# Reshaping a nanobody against a bacterial nucleotidyltransferase domain protein

The starting design was a nanobody with this sequence: QVQLVESGGGLVQPGGSLRLSCAASGFTFSIRPMIWVRQAPGKGPEWIAYIQYDGTSYRDDSTKGRFTISRDNAKNTLYLQMTSLKPEDTALYYCAREIDDDGDFGYRGPGTQVTVSS

Its target was a bacterial nucleotidyltransferase domain-containing protein: MLDKETVVKLAERYALEVVKMLNPQAVVLFGSYAKGTAKVDSDIDIAVILNDFTGDYLEIYKQLYRLRRNISADIEPVLLDSSRDDSGFVAEVLKTGQILGTHSN

Co-folded model of the target and the binder:
Amino acid sequence: MLDKETVVKLAERYALEVVKMLNPQAVVLFGSYAKGTAKVDSDIDIAVILNDFTGDYLEIYKQLYRLRRNISADIEPVLLDSSRDDSGFVAEVLKTGQILGTHSN
Amino acid sequence: QVQLVESGGGLVQPGGSLRLSCAASGFTFSIRPMIWVRQAPGKGPEWIAYIQYDGTSYRDDSTKGRFTISRDNAKNTLYLQMTSLKPEDTALYYCAREIDDDGDFGYRGPGTQVTVSS
């Protein structure tokens, strides 16, 4: 299992790069590391939350995976849209996750 | 130990239909976006369709709406419904969990062959 302080530092570095690239509504650490249930092979799950995105989802995903190359291969980005939250998953991530970054004005 | 195993391919006549399946294990399928990709002999990989965790999907215009991606999060299974198949749809079809800008797909299956004979 990765050290908690190391995981948060990696996630914060990733969030800074995502904010520069997309200026998303929020970047949130969620999943097992956020809940304190991580195991040796757990992913670092990071939600990148947009609002009413109308661009090319696949192209943004490519960029999100490219960004992790210089930080950690354990980072697994999940691109979400708060305007399309029929399942309630975005709301749950915002409620229970650790906010790493928010939209800068 | 991420595993993705495709099935449902085969030989089909032009105009026919097939439903491909991708069984997933070793990760939390219900929160991951998933992709169908195909690769014809002598050509590079071509993404076909992308689906979000909640079933919202996007398709490449090249299939002209003939292919529909779907998922069943309770069964950890991804689907591709193909209709009005054409000889140019002949390819190895595989599912993937990620795509990068180098054209590589991380965490992908071995694929299932679809052959449309004319």

All structures and effects on binding were computed, not measured. Residues are numbered sequentially along each chain, without an antibody scheme.

The nanobody initially rested Pro33, Trp47 and Tyr50 on a helical patch formed by the target's Tyr57, Leu58 and Tyr61. Its Ile31 and Tyr53 covered a hydrophobic area around target Phe89. The binder's Arg32 and Arg97 paired with acidic residues, while an acidic run in CDR3 faced target Arg66, Arg68 and Arg69.

## Step 1: Y53N

The CDR2 replacement Y53N was expected to reduce affinity. Tyr53 had lain against target Leu80 and Phe89, a greasy surface that a small, polar asparagine probably could not cover. The variant could not be placed reliably, so its contacts were unknown.

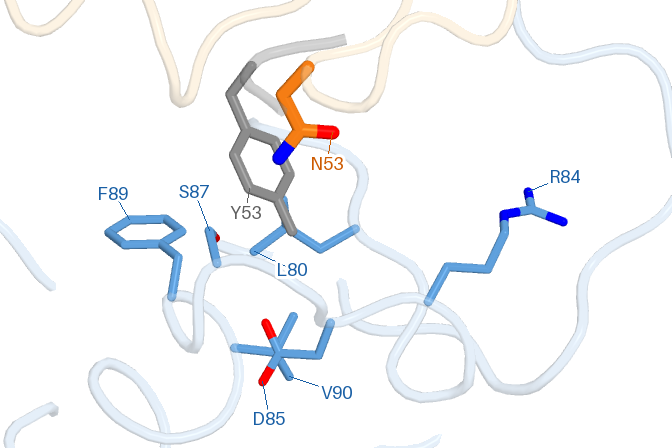
Y53N near target Leu80 and Phe89, with the old side chain gray, the new one orange and target residues blue. Dashes in these pictures mark polar contacts in a single prediction; some don't hold up in repeat predictions, and the text doesn't count them.

## Step 2: Y50S

Y50S, also in CDR2, was predicted to hurt. The tyrosine had spanned target Tyr57, Leu58 and Tyr61. No trustworthy arrangement emerged with serine, which was presumably too short to bridge that patch.

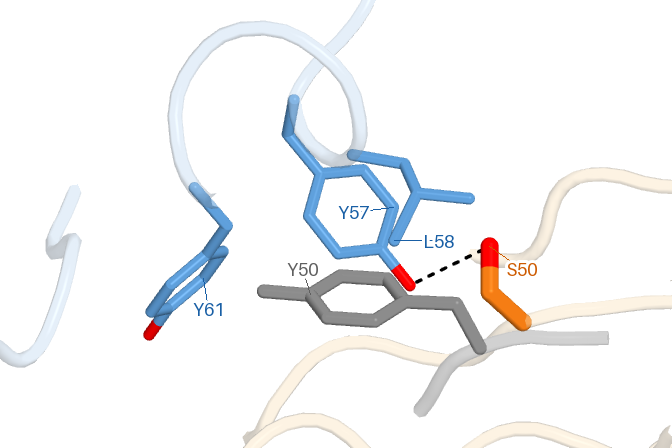
Y50S beside target Tyr57, Leu58 and Tyr61.

## Step 3: G103N

In CDR3, G103N left expected affinity about the same and was not kept. Neither glycine nor asparagine touched the target consistently. A contact appeared between binder Asp54 and target Arg84, without evident benefit.

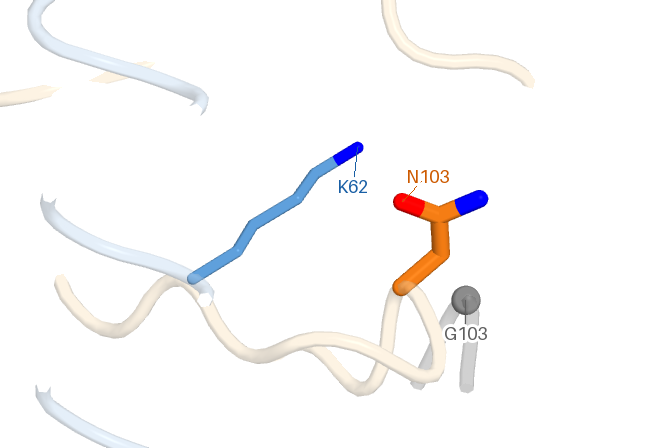
G103N shown with target Lys62.

## Step 4: P33R

Lower affinity was expected from P33R in CDR1. Proline had sat against target Tyr61, and the arginine variant found no convincing position. A long, charged side chain may have been a poor match for this aromatic surface.

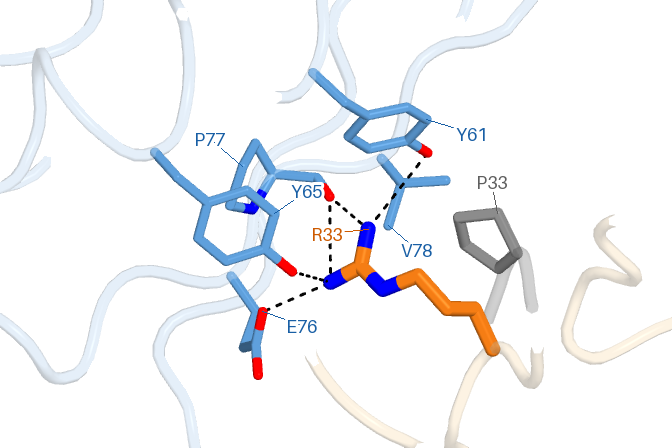
P33R among target Tyr61, Tyr65 and Glu76.

## Step 5: R97L

R97L, at the start of CDR3, was expected to hurt, so the starting design remained the current lead. Arg97 had formed salt bridges with target Asp43 and Glu76. Leucine cannot make these, a likely reason for the loss, although the variant's placement was uncertain.

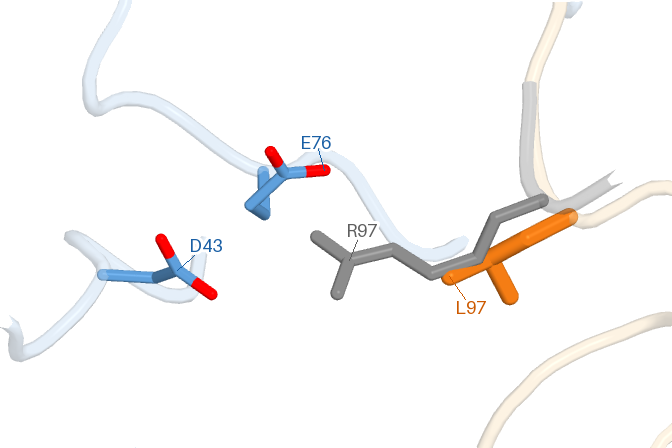
R97L with target Asp43 and Glu76.

## Step 6: P33F

P33F in CDR1 was expected to enhance affinity, and this variant became the current lead. Phenylalanine kept the contact with target Tyr61 and also reached Tyr65, suggesting that a broad nonpolar ring suited these aromatic neighbors. Binder Tyr50 meanwhile traded its contact with target Tyr61 for a hydrogen bond to Asp56.

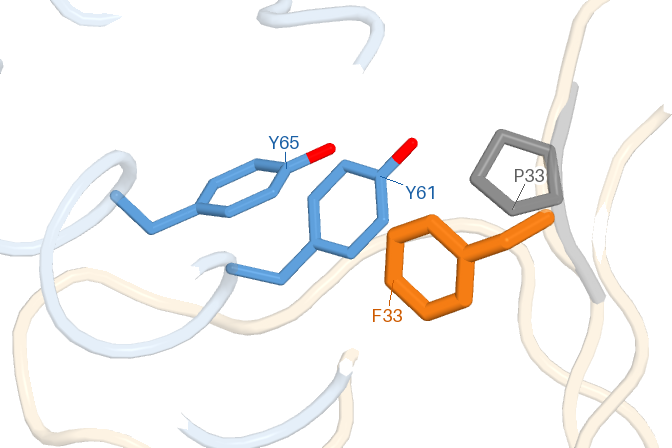
P33F next to target Tyr61 and Tyr65.

## Step 7: T56I

The CDR2 replacement T56I made little difference to predicted affinity and was set aside. Threonine had leaned on target Arg84 and hydrogen-bonded to it, whereas isoleucine only grazed it. That bond apparently contributed little.

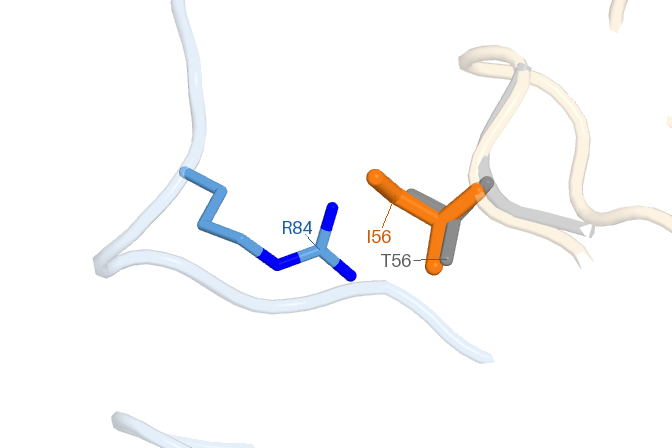
T56I beside target Arg84.

## Step 8: I99V

I99V in CDR3 was expected neither to help nor to hurt, and isoleucine stayed. It had touched target Tyr61, Lys62 and Tyr65; the shorter valine met Leu58 and Lys62. Binder Asp101 also gained a salt bridge to target Arg66, so gains and losses may have canceled.

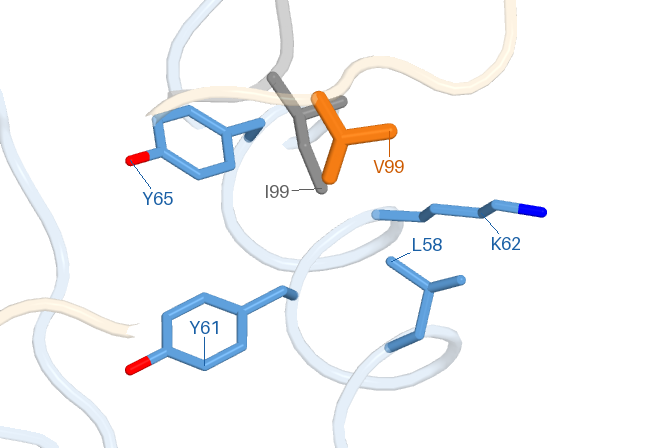
I99V with target Leu58, Tyr61, Lys62 and Tyr65.

## Step 9: E98F

Enhanced affinity was predicted for E98F in CDR3, and it was carried forward with P33F. Glutamate had touched target Tyr65 but lay near Glu76, another negative charge. Phenylalanine nestled among target Leu58, Tyr61, Lys62 and Tyr65, and its backbone hydrogen-bonded to Tyr65. Removing repulsion and covering more of the helix probably outweighed the contact lost between binder Ile99 and target Lys62.

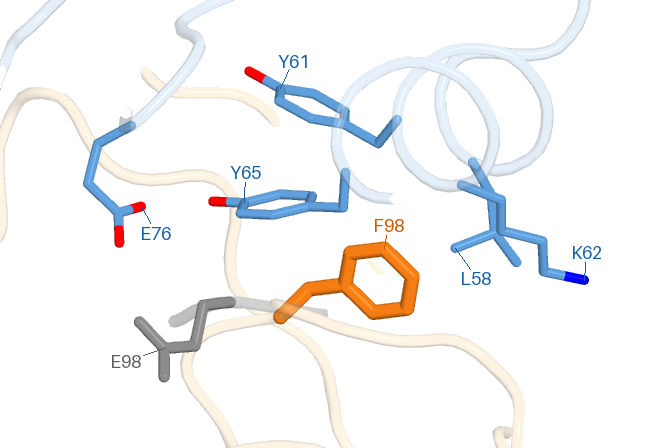
E98F amid target Leu58, Tyr61, Lys62, Tyr65 and Glu76.

## Step 10: F33Y

Adding a hydroxyl in CDR1 through F33Y was expected to reduce affinity sharply. In the current lead, Phe33 touched target Tyr57, Leu58 and Tyr61; tyrosine kept only the latter two. Burying a polar group without a partner is costly, which may explain why so similar a ring fared so badly.

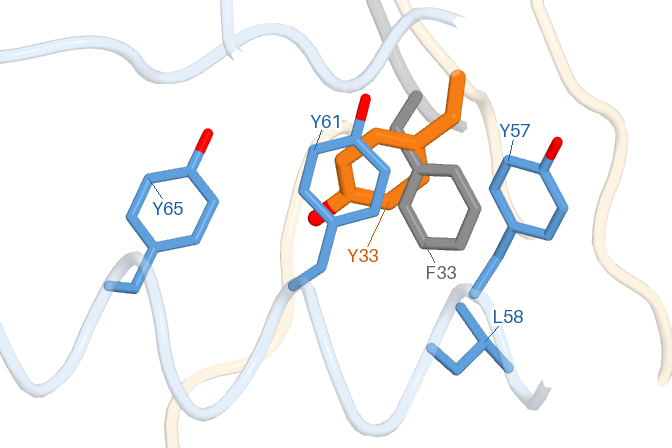
F33Y near target Tyr57, Leu58 and Tyr61.

## Step 11: Q52Y

Q52Y in CDR2 was predicted to hurt greatly. Glutamine had touched target Tyr57 and hydrogen-bonded to Tyr61 and the Leu79 backbone. Tyrosine contacted Tyr57 and Leu79 and bonded to the backbones of Leu79 and Leu80, but lost the Tyr61 bond.

Elsewhere, binder Tyr53 gained a hydrogen bond to the target's Arg84 backbone, and Asp101 a salt bridge to Arg69. However, binder Arg32 lost its salt bridge to target Asp43, Tyr50 its bond to Asp56, and Tyr53 its contact with Phe89. The bulkier residue seemingly made room at its neighbors' expense.

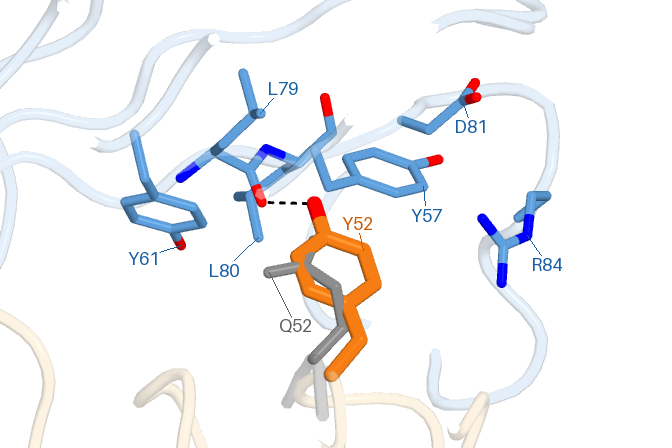
Q52Y with target Tyr57, Tyr61, Leu79 and Leu80.

## Step 12: I31D

A large reduction in affinity was expected from I31D in CDR1. Isoleucine had rested against target Phe30 and Phe89. The variant yielded no dependable complex, plausibly because a charged aspartate would have to shed water to sit against those rings.

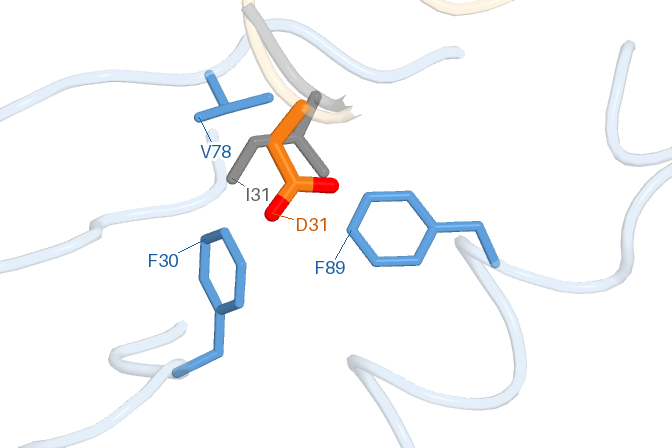
I31D laid onto the earlier design's pose, near target Phe30, Val78 and Phe89.

## Step 13: Y58K

Y58K in CDR2 was expected to help and joined the current lead. The tyrosine had contacted target Tyr57, whereas lysine formed a salt bridge with neighboring Asp56. Binder Tyr50 also gained a hydrogen bond to the target's Tyr57 backbone. These polar links appeared to be worth more than the aromatic contact.

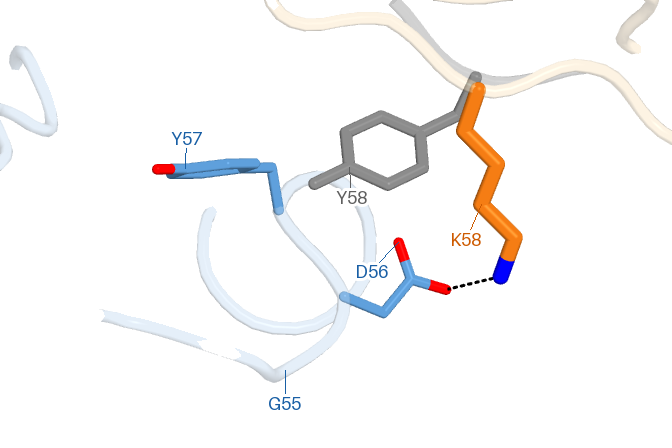
Y58K beside target Gly55, Asp56 and Tyr57.

## Step 14: I99V

Applied to the current lead, I99V in CDR3 was expected to enhance affinity and was kept. Both side chains touched target Tyr65, and the only new contact was between binder Tyr50 and target Asp56, so the contacts did not readily explain the gain. The same replacement had been neutral before E98F and Y58K; perhaps a smaller side chain fitted better beside the binder's Phe98.

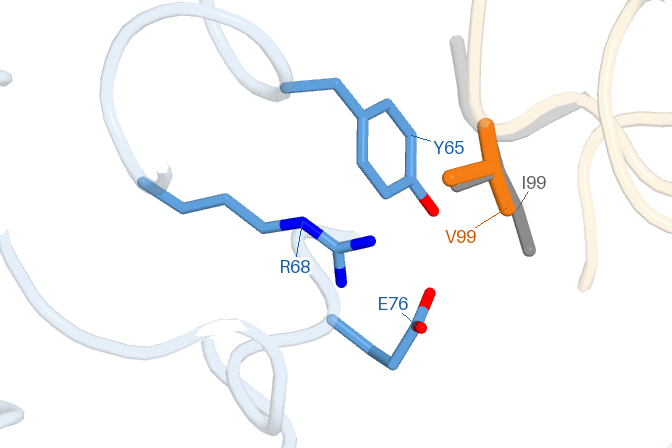
I99V with target Tyr65, Arg68 and Glu76.

## Step 15: F33V

F33V in CDR1 was expected to hurt severely. Of the ring's target partners Tyr57, Leu58 and Tyr61, valine reached only Tyr61, suggesting that hydrophobicity without size was insufficient. Binder Thr56 and Asp100 picked up contacts with target Tyr57 and Lys62 respectively, and binder Asp101 left Lys62 and gained a salt bridge to Arg69, but these shifts did not compensate.

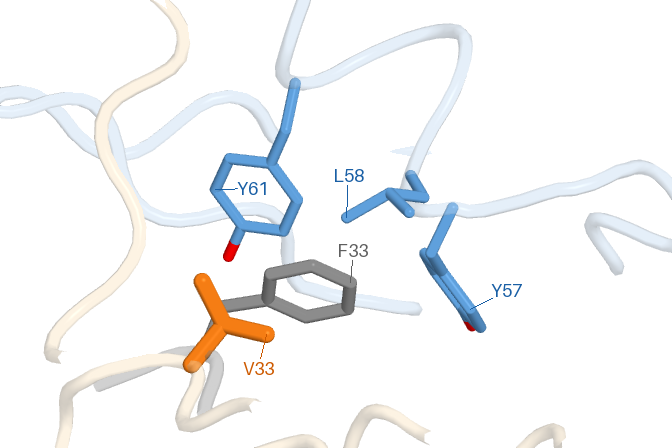
F33V facing target Tyr57, Leu58 and Tyr61.

## Step 16: D54Q

D54Q in CDR2 was predicted to reduce affinity and was dropped. Aspartate had formed a salt bridge with target Arg84. Glutamine instead touched target Leu80 and Asp81 and made hydrogen bonds involving the backbone with Asp81 and Arg84. Binder Gln52 exchanged its bond to the target's Leu79 backbone for one to Tyr57, which binder Thr56 now also touched. The lost charge pair and backbone bond may have mattered more than the added contacts.

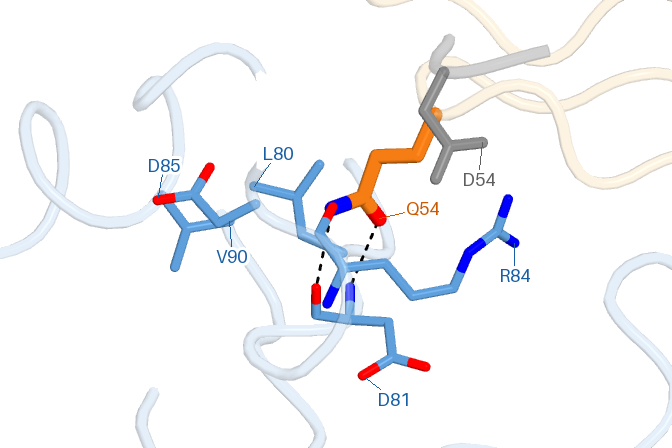
D54Q near target Leu80, Asp81 and Arg84.

## The final design: P33F + Y58K + E98F + I99V

The best design, expected to bind far better than the start, had a confidently predicted interface and this sequence: QVQLVESGGGLVQPGGSLRLSCAASGFTFSIRFMIWVRQAPGKGPEWIAYIQYDGTSKRDDSTKGRFTISRDNAKNTLYLQMTSLKPEDTALYYCARFVDDDGDFGYRGPGTQVTVSS

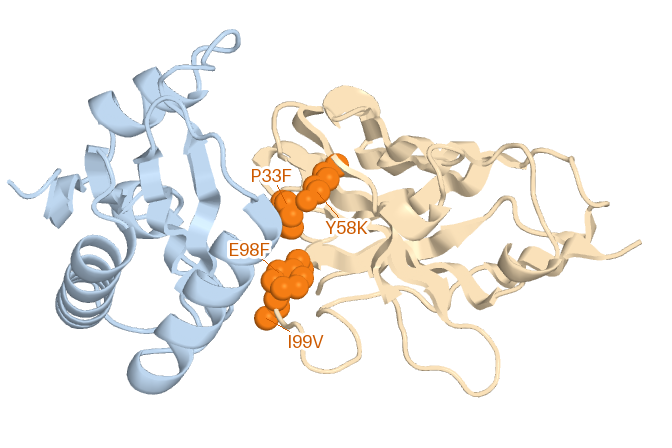
The final complex, with the target pale blue, the binder pale orange and side chains that differ from the start as orange spheres.

## What this target wants from a binder

The predictions favored phenylalanines at binder positions 33 and 98, covering the target helix from Tyr57 to Tyr65. Position 33 was demanding: arginine fared worse than proline, and tyrosine and valine far worse than phenylalanine. They also favored keeping the binder's large Tyr50 on that helix, and its hydrophobic Ile31 and aromatic Tyr53 around target Phe89. Small polar or charged residues hurt at those sites.

Around this core, complementary charges were preferred: binder Arg97 with target Asp43 and Glu76, binder Lys58 with target Asp56, and binder Asp54 with target Arg84. Binder positions 56 and 103 tolerated the replacements tried, and valine at 99 helped only in the later lead. The predictions argued against removing those charge pairs, placing an acid near target Glu76, or enlarging binder Gln52 to tyrosine.